The target was the Kazal-like domain-containing protein from Crocinitomicaceae bacterium.

Target sequence: MKVLKSTLLGIATLIGIVSSCDKQKNNCVDTPTANSANCIDSTLIDLTGACIEVYDPVCGCNGETYSNSCHATTYGGVTSYTNGECCD

Starting antibody Fv, numbered sequentially along each chain: VH: QVQLQQSGAELARPGASVKLSCKASGYTFTKYSISWVKQRTGQGLEWIGENTINPGIIYHNEKFRGKATLTADKSSSTAYVQLSSLTSEDSAVYFCARLDHSDGWDYWGQGTLVTVSA VL: DVLMTQTPLSLPVSLGDQASISCRSSQSLQHSDGKNYLEWYLQKPGQSPKLLIYKASNRFSGVPDRFSGSGSGTDFTLKISRVEAEDLGVYYCFQQSRLPLTFGGGTKLEIK

Structure prediction before any mutation:
């Protein structure tokens, strides 16, 4: 039970819930919808396969940014992706 | 032993198309990507694109989009590049090369000379 | 496009000399994973290119230890500690960090 942080209970109200995670990348893309009931299809995964290492990012249906579409599919098993980095 | 055997020299007229082949042996074809590289006589090297083979994603140099079409036939372990609407600027040696993960192109074909002449 | 500038264009040496070839990129080749995907290839006359160095500093299998690569970001160097006759040819740097993948213009190593 991670209620420790709510020990801020004394305060409160005004929460500066200031999160460094509020920084959003410009020109990011929304997480796409999976093409199937499951975003990850393990039959796509081949960790011994070779992928080009170029940075040409895609946003997977699992909300993860992959360095390129080969990494998303061959290493990540992602069934659908959109070109660009995911928005948080 | 890994080998990439390319098809023979091509002599073509302007406006024609040619399809060059790169037959792989000695390894599991679907585990590696194949890149294509152009070298004009006495000039440097120019990357055309890469076929990942499996999953079959093609990465293009935009300079060659529309000029070069990359395909493969998994059953014959052969990669292809088709060059369309040929001009004298397409006269060159064309190499195929295999990508070994992030370690670069460890095996190259012997090259195929394409000559475009009126 | 990432422009890869090699210097010198021609490098005459005597056998046994040290040779040094520079490759400078117009943009950092450092990938989001922190690695520099910079490679060196040798093309001997009448042959296909052969991989020498990958990820800036790793020698490919079978490459003699007289070859070494160094550098990061935009500035990379290939050194040959003692040039042998079999080292003759054109050396290319190559980046695969950004599309399109690009080669340097080449450096011709000439003996004499």
């Amino acid at each position: 039970m991670k209620v420790l942080k709510s020990t801020l209970l004394g305060i409160a109200t005004l929460i500066g819930i200031v999160s460094s995670c509020d920084k959003q990348k410009n020109n990011c893309v929304d997480t796409p919808t999976a093409n199937s009931a499951n975003c990850i299809d393990s039959t796509l995964i081949d960790l011994t396969g070779a992928c080009i290492e170029v940075y040409d990012p895609v946003c997977g249906c699992n909300g993860e940014t992959y360095s390129n579409s080969c990494h998303a599919t061959t290493y990540g098993g992602v069934t659908s992706y959109t070109n660009g980095e995911c928005c948080d | 032993q890994v080998q990439l055997q390319q098809s023979g020299a091509e002599l073509a007229r302007p406006g024609a198309s040619v399809k060059l082949s790169c037959k792989a042996s000695g390894y599991t074809f679907t585990k590696y990507s194949i890149s294509w590289v152009k070298q004009r006589t006495g000039q440097g090297l120019e990357w055309i694109g890469e076929n990942t083979i499996n999953p079959g994603i093609i990465y293009h140099n935009e300079k060659f989009r529309g000029k070069a079409t990359l395909t493969a036939d998994k059953s014959s372990s052969t990669a292809y590049v088709q060059l369309s609407s040929l001009t004298s600027e397409d006269s060159a040696v064309y190499f195929c090369a295999r990508l070994d993960h992030s370690d670069g192109w460890d095996y190259w074909g012997q090259g195929t000379l394409v000559t475009v002449s009126a | 496009d990432v422009l890869m500038t090699q210097t010198p264009l021609s490098l005459p040496v005597s056998l046994g000399d040290q040779a040094s070839i520079s490759c400078r990129s117009s943009q950092s080749l450092q990938h989001s994973d922190g690695k520099n995907y910079l490679e060196w290839y040798l093309q001997k006359p009448g042959q296909s290119p052969k991989l020498l160095i990958y990820k800036a500093s790793n020698r490919f299998s079978g490459v003699p230890d007289r070859f070494s690569g160094s550098g990061s970001g935009t500035d990379f160097t290939l050194k040959i500690s003692r040039v042998e006759a079999e080292d003759l040819g054109v050396y290319y740097c190559f980046q695969q960090s950004r599309l399109p993948l690009t080669f340097g213009g080449g450096t011709k190593l000439e003996i004499k």

All structures and effects on binding were computed, and none was determined by experiment.

VL Tyr37 to Trp and VL Leu101 to Ile were modeled together and appeared to impair binding relative to the starting design. Tyr37 (CDR-L1) had rested against target Glu53, and Leu101 (CDR-L3) against target Ile52 and Val54. A larger ring or shifted branch may have fitted poorly, but the variant could not be placed reliably.

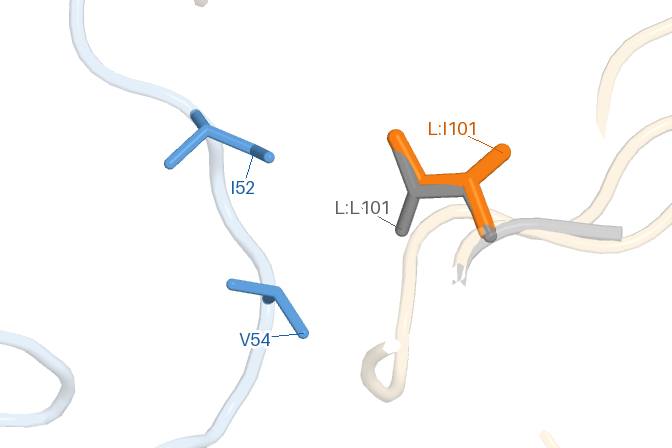
VL Leu101 to Ile is overlaid on the earlier pose near target Ile52 and Val54, with the old side chain gray, the new orange and target residues blue. These views use one predicted model apiece and draw its polar contacts as dashes; the text follows the consensus of the predictions, so the two can differ.

The predicted interaction suffered greatly with VH Tyr32 to Asn and VH Tyr59 to Arg. Tyr32 (CDR-H1) had only grazed target Ala50, whereas Tyr59 (CDR-H2) had lain against target Ile52 and Cys70 and hydrogen-bonded to Asn68, Ser69 and the Ser69–Cys70 backbone. No dependable pose emerged, and losing Tyr59 was the likelier, though unproven, cause.

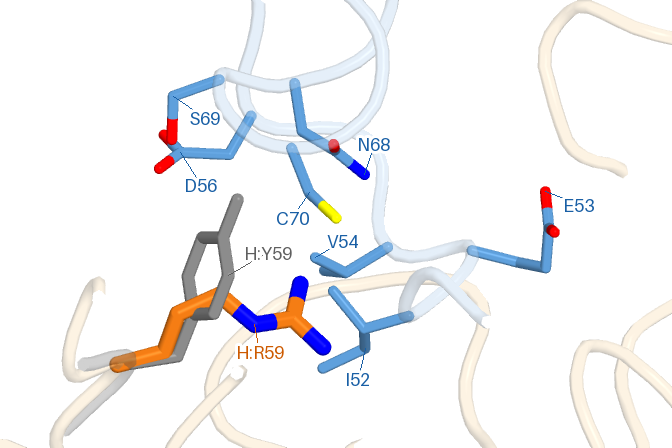
VH Tyr59 to Arg is overlaid on the earlier pose near target Ile52, Asn68, Ser69 and Cys70.

Versus the working design, still the starting sequence, VH Ser102 to Lys was predicted to bind worse. This CDR-H3 serine had contacted target Glu53. Lysine offered a complementary charge but may have been too long; its placement was uncertain.

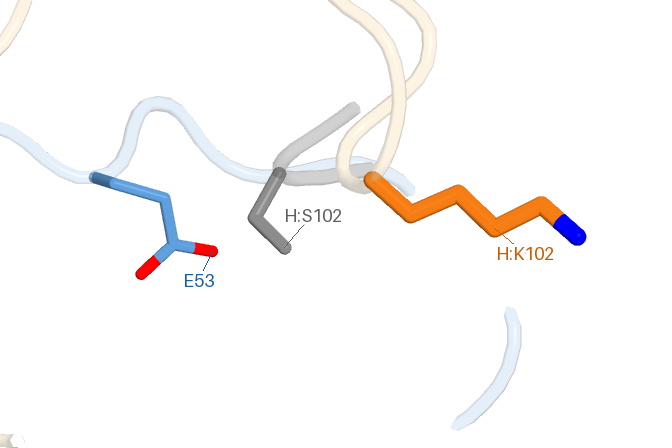
VH Ser102 to Lys is shown beside target Glu53.

With VH Leu99 to Trp, predicted affinity fell. Leu99 (CDR-H3) had made a hydrophobic contact with target Ile52. The complex was not modeled convincingly, possibly because the indole crowded that site.

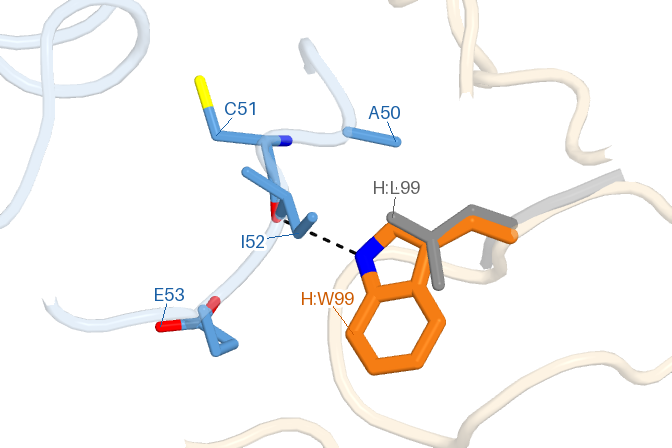
VH Leu99 to Trp is shown with target Ala50, Cys51, Ile52 and Glu53.

The VH Ser33 to Thr variant looked like a worse binder in the model. Ser33 (CDR-H1) had been in marginal contact with target Ala50. The variant lacked a trustworthy pose, hinting that there was little room for an added methyl group.

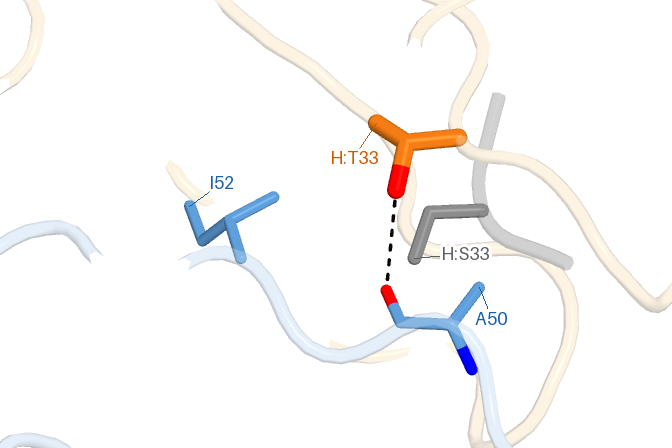
VH Ser33 to Thr is shown near target Ala50 and Ile52.

Modeling VH Ile57 to Met with VL Arg98 to Leu indicated impaired binding. Ile57 (CDR-H2) had leaned on target Ser69, while Arg98 (CDR-L3) had merely brushed target Val54. The new contacts could not be established, and neither substitution could be singled out.

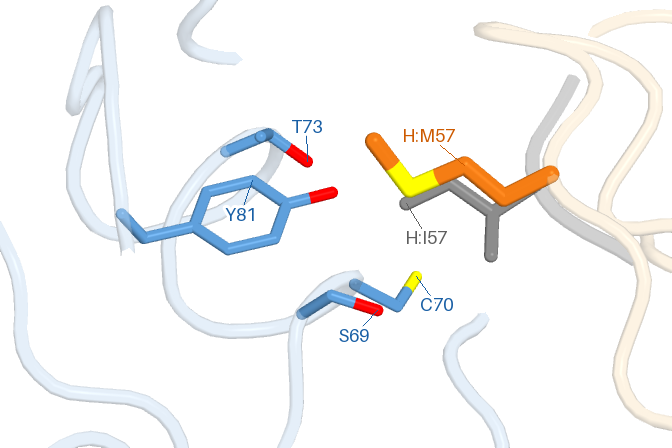
VH Ile57 to Met is overlaid on the earlier pose near target Ser69, Cys70, Thr73 and Tyr81.

The computed interaction suffered with VH Ile57 to Val and VL Tyr37 to Asn. The shorter side chains may have left gaps at target Ser69 and Glu53, respectively, although the binding geometry was unresolved.

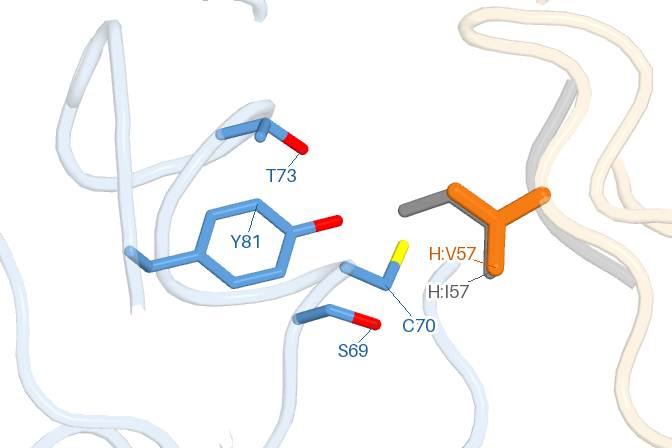
VH Ile57 to Val is overlaid on the earlier pose near target Ser69, Cys70, Thr73 and Tyr81.

Against the working design, VH Glu50 to Thr with VH Tyr59 to Ser was predicted to bind far worse. Both original CDR-H2 residues had contacted target Ile52, and no credible pose remained. Serine retained a hydroxyl without tyrosine's ring or reach, and this second severe loss involving Tyr59 again suggested its importance.

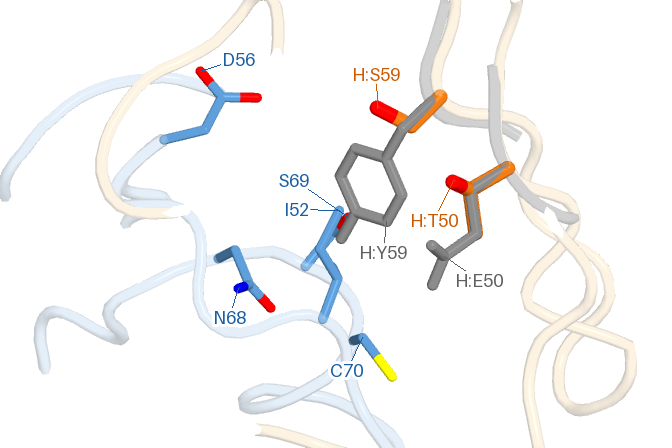
VH Tyr59 to Ser and VH Glu50 to Thr are overlaid on the earlier pose near target Ile52, Asn68, Ser69 and Cys70.

When the binder carried VL Ser32 to Pro, its predicted affinity rose. Both residues lay against target Tyr55. Proline may have offered the aromatic ring a better nonpolar surface or stiffened CDR-L1. This variant became the working design.

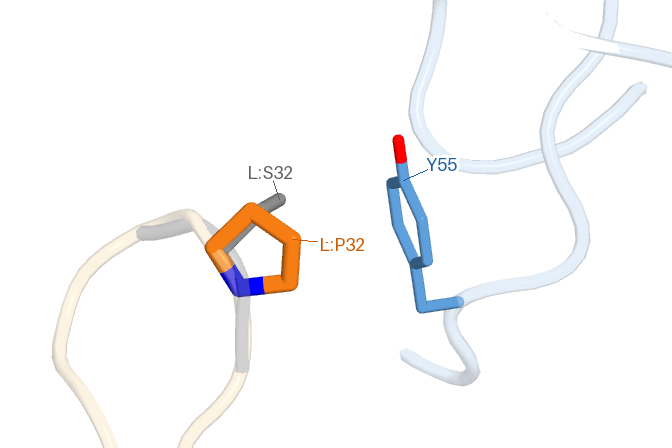
VL Ser32 to Pro is shown beside target Tyr55, with the old binder overlaid on the new pose.

The VL Arg98 to Leu variant looked like neither a better nor a worse binder in the model and was not retained. Both side chains only skimmed target Val54 and Tyr55. This pointed to VH Met57 as the liability in the earlier pairing, although the background had since changed.

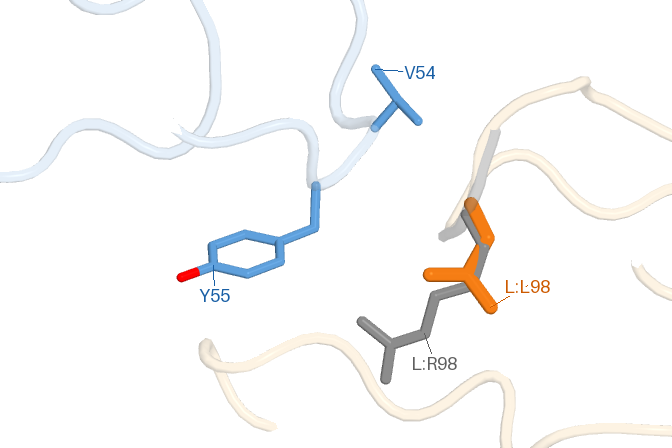
VL Arg98 to Leu is shown near target Val54 and Tyr55.

VL Pro32 to Leu, modeled with VL Ser97 to Ala, appeared to impair binding severely. Leu32 still met target Tyr55, and Ala97 (CDR-L3) kept the backbone hydrogen bond to it. Elsewhere, VH Lys31 lost its packing against target Asp46, and VH Tyr59 lost packing against target Asn68 and its bond to the Ser69 backbone. Altered VL loops may have shifted the whole binder.

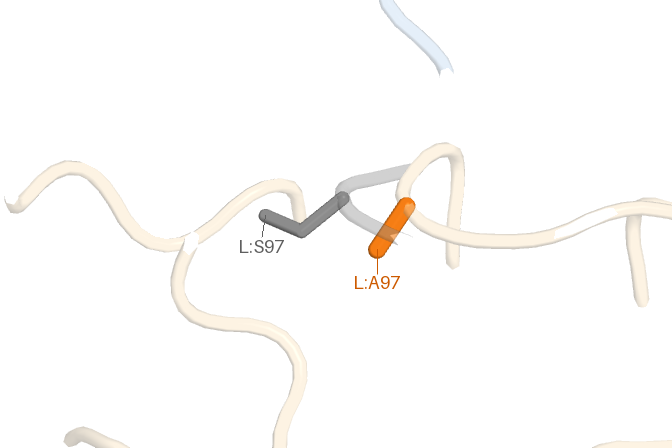
VL Ser97 to Ala is shown with no target residue close enough to draw.

The predicted interaction benefited from VH Asp100 to Ala, which was carried forward. This CDR-H3 position scarcely reached target Ala50 before or after, and VH His101 lost contact with target Gly49, so the contacts did not explain the gain. Removing a negative charge near an acidic target may have helped.

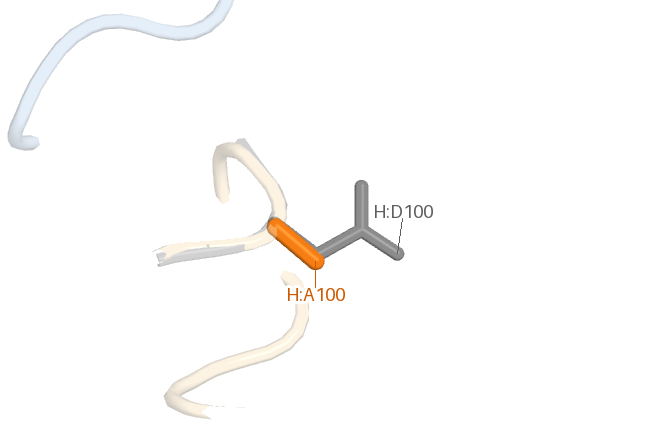
VH Asp100 to Ala is shown with no target residue close enough to draw.

Versus the working design, VL His31 to Asn with VL Gln96 to Ser was predicted to bind better. Asn31 (CDR-L1) preserved the hydrogen bond to the target Glu53 backbone but gave up packing against Tyr55, and Ser96 (CDR-L3) lost the backbone bond to target Val54. However, VL Asp33 no longer sat close to target Glu53, and relief of that repulsion may have outweighed the losses. Both substitutions were kept.

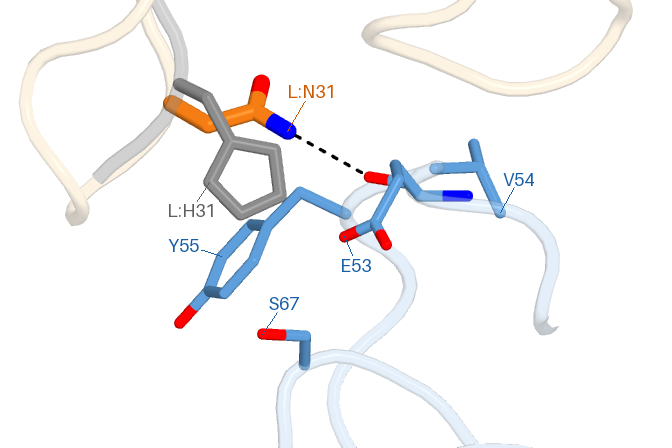
VL His31 to Asn is shown with target Glu53, Val54, Tyr55 and Ser67.

With VH Pro55 to Asp and VL Asn31 to Arg, expected affinity fell sharply. Pro55 (CDR-H2) had rested on target Thr73, and Asn31 had bonded to the target Glu53 backbone. Added loop flexibility or arginine's bulk could have been responsible, but the pose was too uncertain to tell.

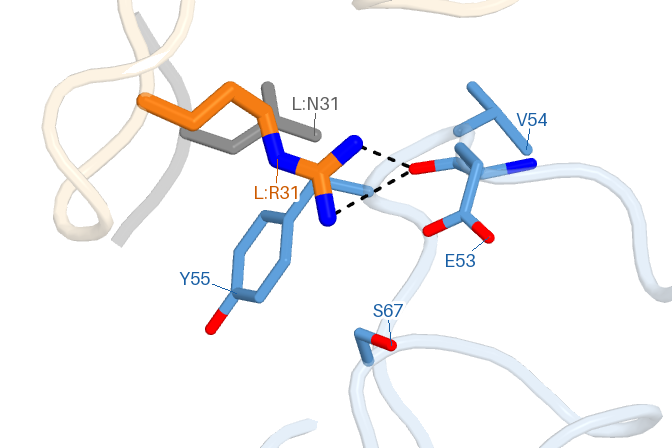
VL Asn31 to Arg is shown with target Glu53, Val54, Tyr55 and Ser67.

The variant combining VH Pro55 to Arg and VL Leu99 to Met looked like a worse binder in the model. Arg55 traded target Thr73 for packing against Leu44 and a bond to its backbone, while Met99 (CDR-L3) kept contact with target Val54 and Asp56. VH His101 also gained a bond to the target Thr48 backbone. These additions did not explain the decline, which may have reflected the loss of proline's rigidity.

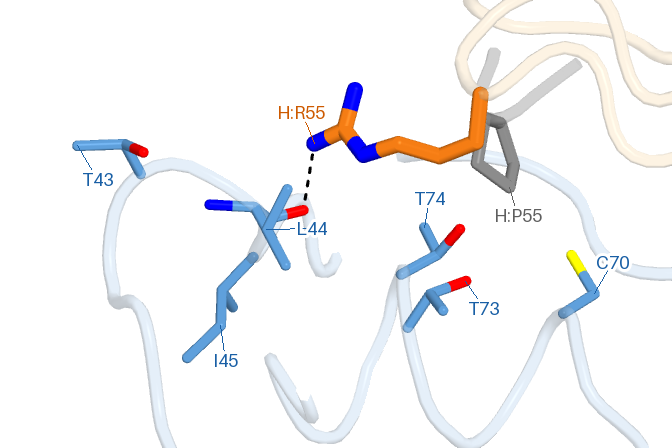
VH Pro55 to Arg is shown near target Leu44, Cys70 and Thr73.

VH Ser33 to Gly and VH Thr52 to Asp were modeled together and appeared to enhance binding. Gly33 remained at the fringe of target Ala50. Thr52 (CDR-H2) had contacted only target Cys70, whereas Asp52 also met Cys51 and Ile52 and hydrogen-bonded to the Ile52 backbone. VH Pro55, Leu99 and His101 gained contacts with target Cys70, Cys51 and Gly49, respectively, although VH Tyr59 lost its bond to the target Ser69 backbone. Glycine may have made room for a closer approach, and the pair was adopted.

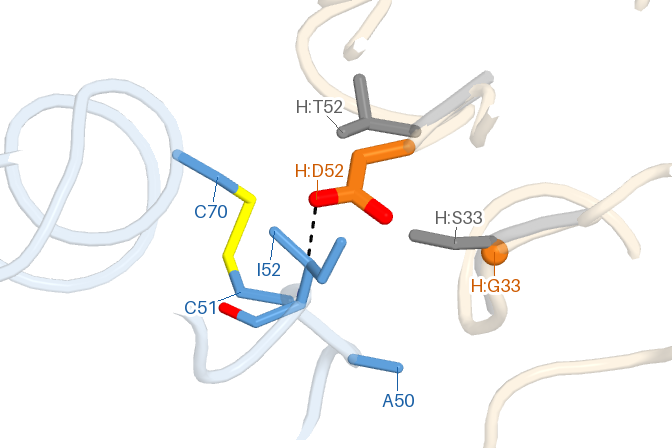
VH Thr52 to Asp and VH Ser33 to Gly are shown with target Ala50, Cys51, Ile52 and Cys70.

The computed interaction suffered greatly with VH Tyr32 to Glu and VH Asp52 to Leu. Glu32 stayed peripheral to target Ala50 but added negative charge. Leu52, whose side chain cannot hydrogen-bond, retained only target Cys70. VH Glu50 and Pro55 lost contact with target Ile52 and Cys70, respectively. VH Tyr59 reached target Val54 and regained the Ser69 backbone but lost its bond to Asn68. The pattern suggested, without isolating it, an anchoring role for Asp52.

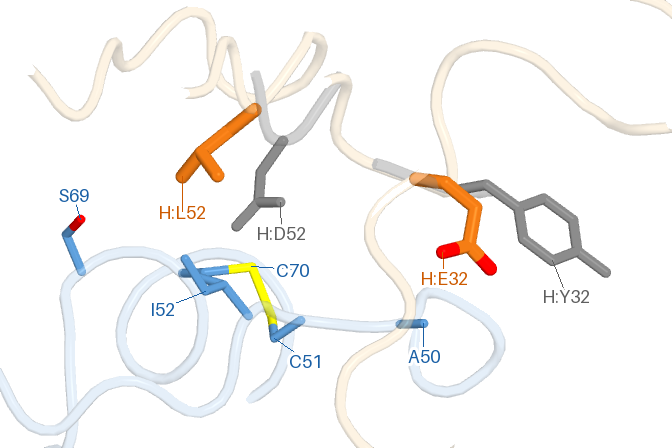
VH Asp52 to Leu and VH Tyr32 to Glu are shown near target Ala50, Cys51, Ile52, Ser69 and Cys70.

The best design carried VH Gly33, Asp52 and Ala100 and VL Asn31, Pro32 and Ser96. It was predicted to bind far better than the starting design, with a confidently modeled interface.

Final sequence: VH: QVQLQQSGAELARPGASVKLSCKASGYTFTKYGISWVKQRTGQGLEWIGENDINPGIIYHNEKFRGKATLTADKSSSTAYVQLSSLTSEDSAVYFCARLAHSDGWDYWGQGTLVTVSA VL: DVLMTQTPLSLPVSLGDQASISCRSSQSLQNPDGKNYLEWYLQKPGQSPKLLIYKASNRFSGVPDRFSGSGSGTDFTLKISRVEAEDLGVYYCFQSSRLPLTFGGGTKLEIK

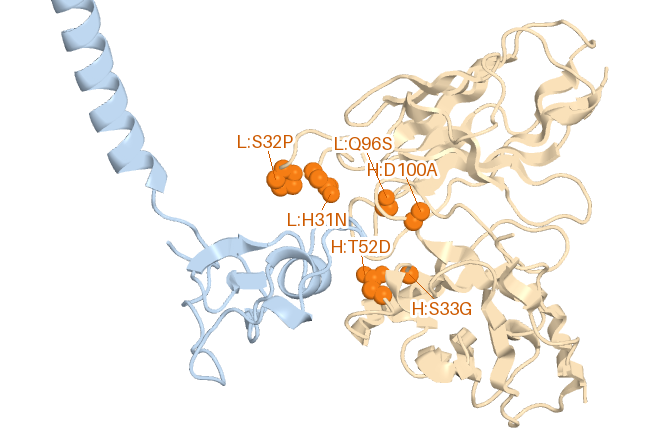
The final complex is shown with the target pale blue, the binder pale orange and side chains differing from the start as orange spheres.

Overall, the predictions favored close coverage of the target loop from Asp46 to Asp56 and of Asn68 to Cys70. Target Ile52 and Val54 were matched by leucines at VH 99, VL 99 and VL 101, and target Tyr55 by proline at VL 32. VH Tyr59 supplied both an aromatic surface and hydrogen bonds around target Asn68 to Cys70, flanked by nonpolar VH Pro55 and Ile57. Short polar side chains at VH 52 and VL 31 suited the target backbone at Ile52 and Glu53. VH Lys31 formed a salt bridge with target Asp46, and VH His101 hydrogen-bonded to target Tyr75 and the Gly49 backbone.

The predictions disfavored extra bulk at VH 33, 99 and 102 and, less certainly because the substitutions were paired, replacement of VH Asp52, Pro55, Ile57 or Tyr59 and VL Pro32 or Tyr37. Acidic side chains seemed best avoided near target carboxylates or where they had no hydrogen-bond partner, yet no variant that added lysine or arginine improved predicted binding.